A binder at this site has to cover exposed hydrophobic side chains while accommodating the acidic and basic ones around them, on a surface built from helices, strands and loops. The target is the TATA-binding protein-associated phosphoprotein from Entamoeba.

Target sequence: MASSYSPRSQFEKTRNYMACQQAILIGLLNEEFKVTIQKPVKKASVTQQYLNIRLIQRKNDVIEIDHFVEERCAERKEHDINSGVSISAAKQRVGKNKITELNLLLIDILNMLGYTFTTTTSEGKNGAMKNESIKSVYRNGKYLCGKEGIVNIGKKINKYLCELIEKNNEITIDYNDISLREYINSLVSL

The starting 84-residue minibinder: SEEEKKDRKAIVKNVASFVENGKDELFGVDESGNRRYLRRLSPSQRKLMKFIIESALERAGPEAFEEAEGKKVKEQAEMLLEYL

Every structure here is predicted, and every verdict on binding is computed from those structures rather than measured.

At the start, the binder's helix 2 supplies most of the contacts, and helix 1 reaches target Asn111, Met112, Asn140 and Lys142. Each mutant is compared with the parent, meaning the best design so far.

R39K with A56E, compared with the parent, produces looser predicted binding. Binder Arg39, in a loop, has no steady target contact, and Ala56 on helix 2 only grazes target Met112. The mutant cannot be placed reliably. A glutamate beside that hydrophobic residue is a plausible problem, but the edits are not separated. Both are dropped.

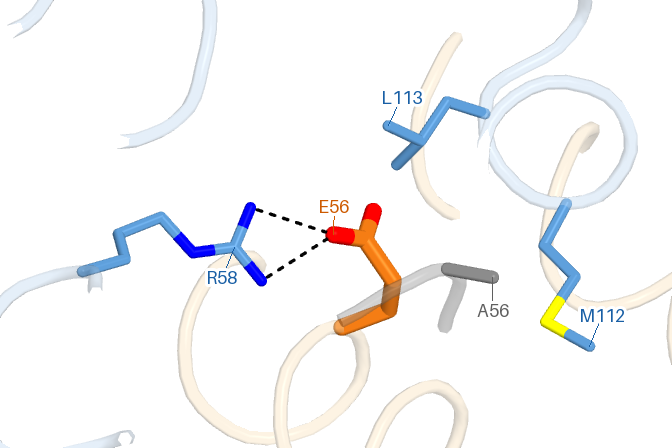
A56E near target Arg58, Met112 and Leu113, with the old side chain gray, the new one orange and target residues blue. These views use one predicted model apiece and draw its polar contacts as dashes; the text goes by what most predictions agree on, which may be fewer bonds.

Versus the parent, the K47N mutant is predicted to bind about equally well. The helix 2 lysine hydrogen-bonds to the backbone of target Val62 and rests against Ile63, whereas asparagine just brushes Ile63. Those lysine contacts apparently add little here. With nothing gained, Lys47 stays.

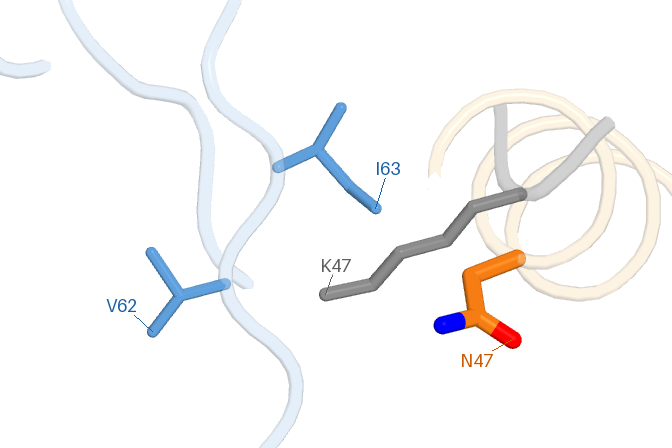
K47N beside target Val62 and Ile63.

Let's talk about K6E with S55T. The pair greatly helps predicted binding. Position 6 on helix 1 has no steady contact either way. On helix 2, Ser55 touches target Arg58 and hydrogen-bonds to it through the backbone, while Thr55 packs against target Phe33, Arg58 and Leu113. The extra methyl probably fills hydrophobic space, though neither edit is tested alone. Elsewhere, binder Leu26 gains a backbone hydrogen bond to target Arg72, binder Phe27 meets target Phe68, and binder Ser44 loses its bond to target Glu71. This mutant becomes the parent.

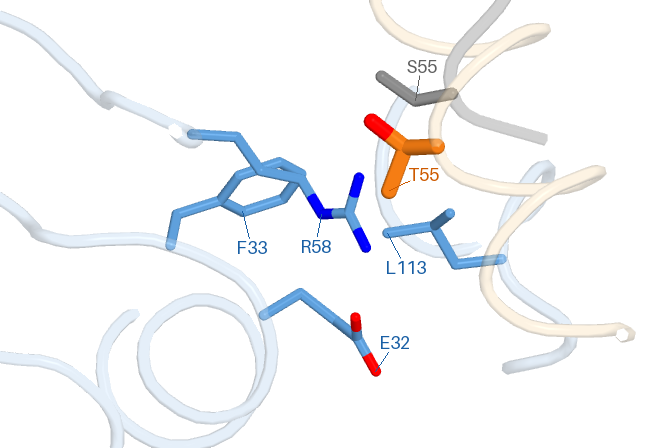
S55T among target Glu32, Phe33, Arg58 and Leu113.

S44V, set against that parent, gives looser modelled binding. Both side chains lie against target Phe68 from helix 2, but the pose shifts. Binder Ser42 gains a hydrogen bond to target Glu71, while the binder loses its Leu26 bond, its Arg36 salt bridge to target Glu75 and its Glu58 packing on target Arg58. The branched valine may be nudging the helix aside. Ser44 is kept.

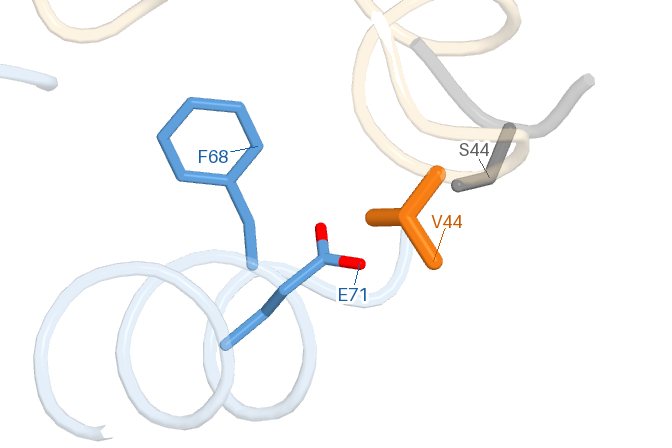
S44V with target Phe68 and Glu71.

Versus the parent, I52T is expected to be a much weaker binder. Ile52 on helix 2 sits against target Met112, and with threonine no dependable complex emerges. A shorter, more polar side chain likely covers the methionine poorly, so isoleucine remains.

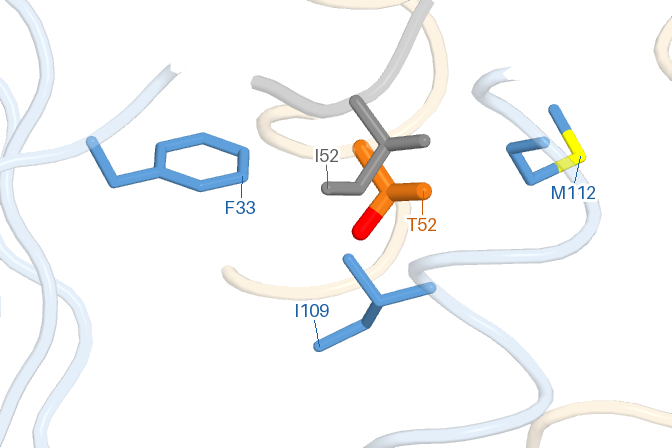
I52T near target Phe33, Ile109 and Met112.

Consider F27H with R59E. Together they badly hurt predicted binding. The binder's loop residue Phe27 leans on target Phe68. Arg59 on helix 2 forms a salt bridge with target Glu32 and hydrogen-bonds to the Leu113 backbone, despite lying near target Arg139. The mutant has no clear docking position, and either the more polar ring or the reversed charge could be responsible. Neither is kept.

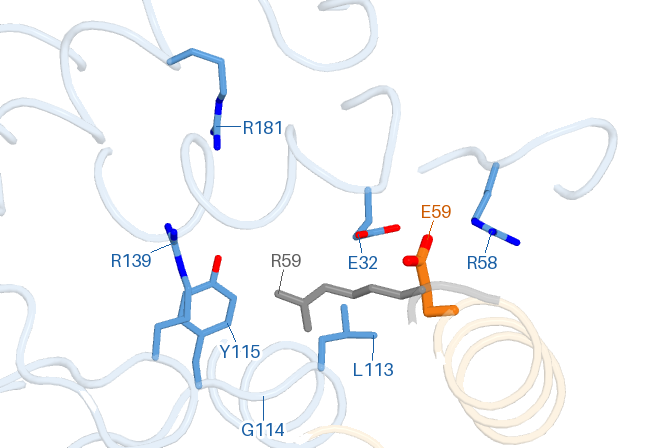
R59E with target Glu32, Arg58, Leu113 and Arg139 among the surrounding residues.

F51R with E58D produces far looser computed binding than the parent. On helix 2, Phe51 nestles among target Phe33, Ile56, Gln57, Arg58, Asp61 and Ile63, and Glu58 pairs with target Arg58 and Lys59. The mutant's placement is uncertain. Burying a charge in the ring's place and shortening the acid could both cost something, and the pair is discarded.

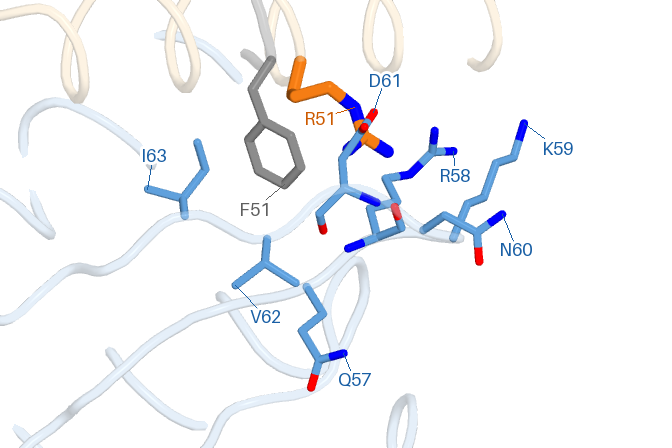
F51R laid onto the parent's pose, alongside target residues Gln57 through Ile63.

Against the parent, R59E alone is predicted to be much the weaker binder. Again no reliable pose forms, so this edit does damage without F27H. Glutamate might suit target Arg139, but replacing the salt bridge to target Glu32 with repulsion probably outweighs that. Arg59 stays.

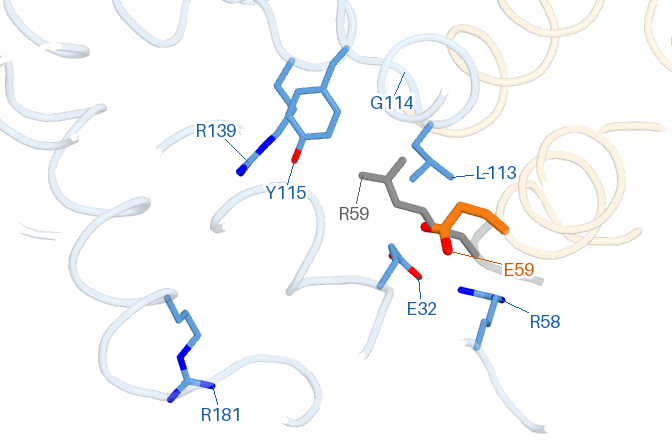
R59E near target Glu32, Leu113, Gly114, Tyr115 and Arg139.

Let's look at A56G. It helps modelled binding a great deal. Alanine skims target Met112 and Leu113, and glycine skims only Met112. The gains come on helix 1, where Ile11, Asn14 and Val15 now pack against target Leu113, Asn111 and Met112, respectively. Binder Leu26, Phe27 and Arg36 lose their contacts with target Arg72, Phe68 and Glu75. Glycine usually destabilizes a helix, but removing the methyl may let helix 1 settle closer to the target. This is the new parent.

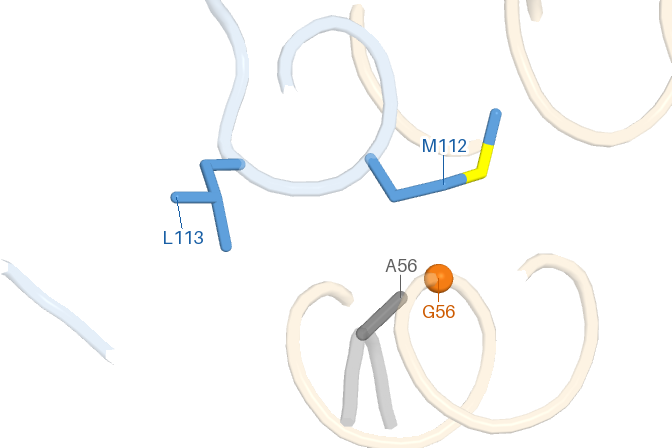
A56G beside target Met112 and Leu113.

F18I with F51Y, compared with this parent, gives much looser predicted binding. On helix 1, Ile18 keeps phenylalanine's contact with target Asp108 and adds Met112. Tyr51 holds target Asp61 and Ile63 but loses Phe33, Ile56 and Arg58, suggesting that its hydroxyl fits the pocket poorly, although F18I may share the blame. Binder Ile11 also leaves target Leu113, and binder Leu48 replaces Lys47 against target Ile63. The parent stands.

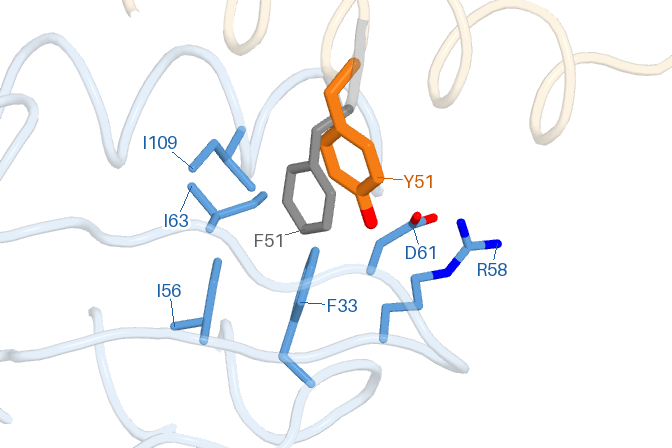
F51Y among target Phe33, Ile56, Arg58, Asp61, Ile63 and Ile109.

Versus the parent, the mutant carrying D7E and V15N is expected to bind far more weakly. Both helix 1 positions keep their partners: Glu7 still hydrogen-bonds to target Asn140, and Asn15 still touches target Met112. However, binder Thr55 loses target Phe33 and Arg58, and binder Ile52 loses target Asp108, even as Arg59 regains its backbone bond to target Leu113. A longer acid or a polar amide on methionine may disturb how both helices sit. Neither edit is retained.

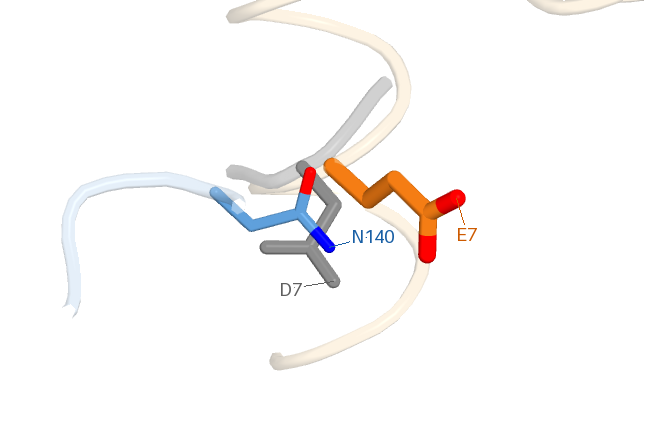
D7E next to target Asn140.

Take E3Q. It sharply hurts computed binding. Glu3 on helix 1 makes only glancing contact with target Lys142, yet the mutant has no trustworthy pose. Lost charge attraction may contribute, but the contacts don't explain so large an effect. Glu3 remains.

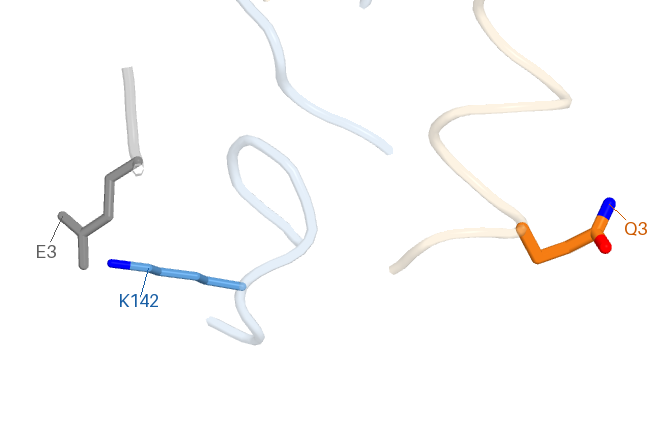
E3Q laid onto the parent's pose near target Lys142.

D7T, relative to the parent, produces much looser modelled binding. Binder Asp7 touches and hydrogen-bonds to target Asn140, while the threonine mutant cannot be docked with confidence. The site may need aspartate's particular shape and charge, and Asp7 is kept.

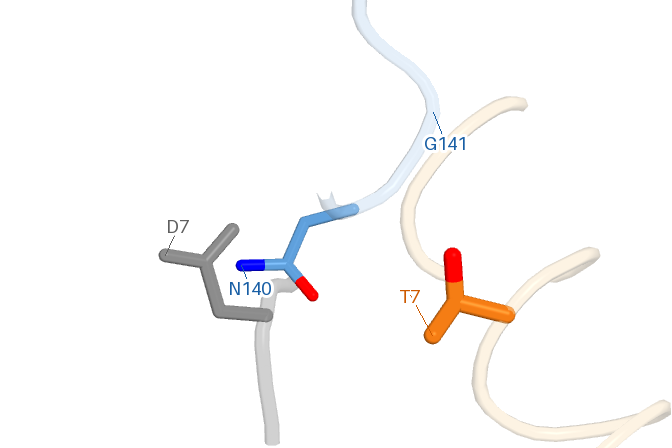
D7T laid onto the parent's pose by target Asn140 and Gly141.

Next to the parent, S42N is predicted to be a far weaker binder. The loop serine hydrogen-bonds to target Glu71, and asparagine leaves the pose unresolved. Its larger amide presumably cannot reproduce the hydroxyl's geometry, so serine stays.

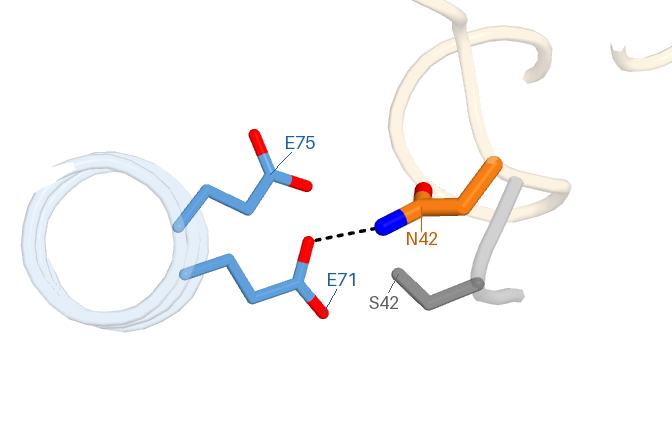
S42N with target Glu71 and Glu75.

Now for Q45N with K47M. This pair severely hurts predicted binding. On helix 2, Gln45 lies against target Phe68 and hydrogen-bonds to Glu75, while Lys47 engages target Val62 and Ile63. The mutant yields no convincing complex. Asparagine may be too short, and methionine cannot donate lysine's hydrogen bond. The tolerance of K47N points toward Q45N, but that involved a different residue and parent. Both edits are dropped.

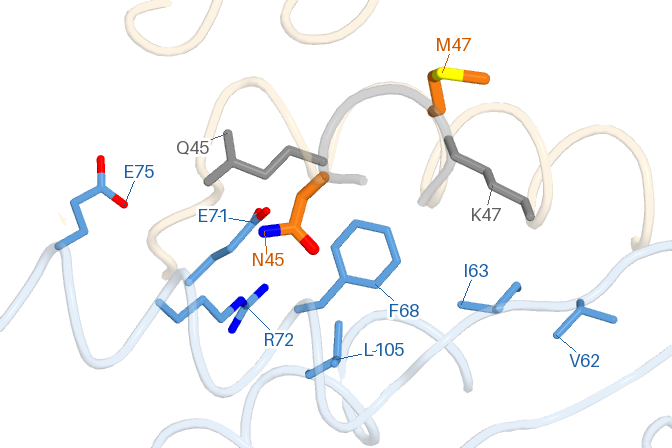
Q45N and K47M with target residues including Val62, Ile63, Phe68 and Glu75.

F18Y with L48V, compared with the parent, produces tighter predicted binding. Binder Tyr18 keeps target Asp108 and adds Met112. On helix 2, Leu48 touches target Phe68 and Leu105, whereas Val48 touches Ile63 and Phe68. Binder Ser44 loses a hydrogen bond to target Glu71 that this parent makes, and binder Lys47 comes off Ile63. Tyrosine may suit a partly polar edge and valine a snug hydrophobic spot, but their shares are unknown. Both are carried forward.

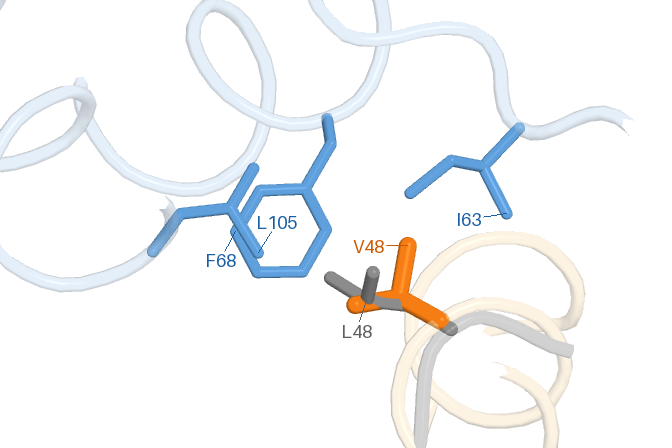
L48V among target Ile63, Phe68 and Leu105.

That mutant is the best design overall. It carries K6E, F18Y, L48V, S55T and A56G, and is predicted to bind far better than the start, with a confidently modelled interface.

Final sequence: SEEEKEDRKAIVKNVASYVENGKDELFGVDESGNRRYLRRLSPSQRKVMKFIIETGLERAGPEAFEEAEGKKVKEQAEMLLEYL

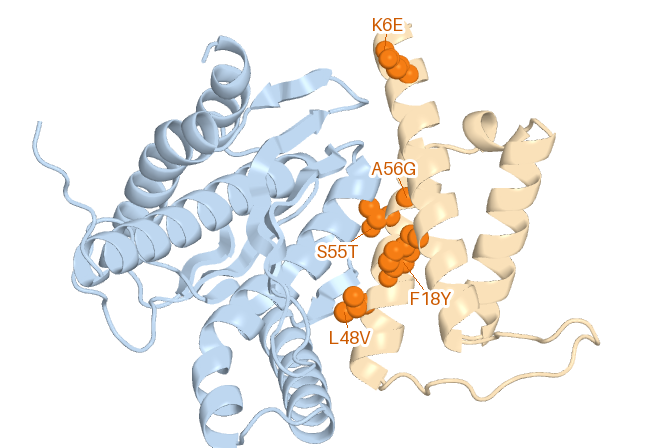
The whole final complex, with the target pale blue, the binder pale orange and side chains that differ from the start as orange spheres.

For this target, the predictions favor a largely hydrophobic face on helix 2: Val48 against target Ile63 and Phe68, Phe51 in the pocket around target Phe33 and Ile56, Ile52 on target Ile109 and Met112, and Thr55 beside target Phe33. They favor glycine at binder position 56, with Ile11, Val15 and Tyr18 of helix 1 closing over target Met112.

Around that core, they favor matched polar partners: binder Arg59 with target Glu31 and Glu32, binder Glu58 with target Arg58 and Lys59, binder Asp7 with target Arg139 and Asn140, and binder Ser42 and Gln45 with target Glu71 and Glu75. Single edits argue against a polar residue at binder position 52, an acid at 59, valine at 44, asparagine at 42, and neutralizing Glu3 or Asp7. Paired edits suggest, less firmly, avoiding polar groups at 15, 51 and 56 and shorter side chains at 45 and 58.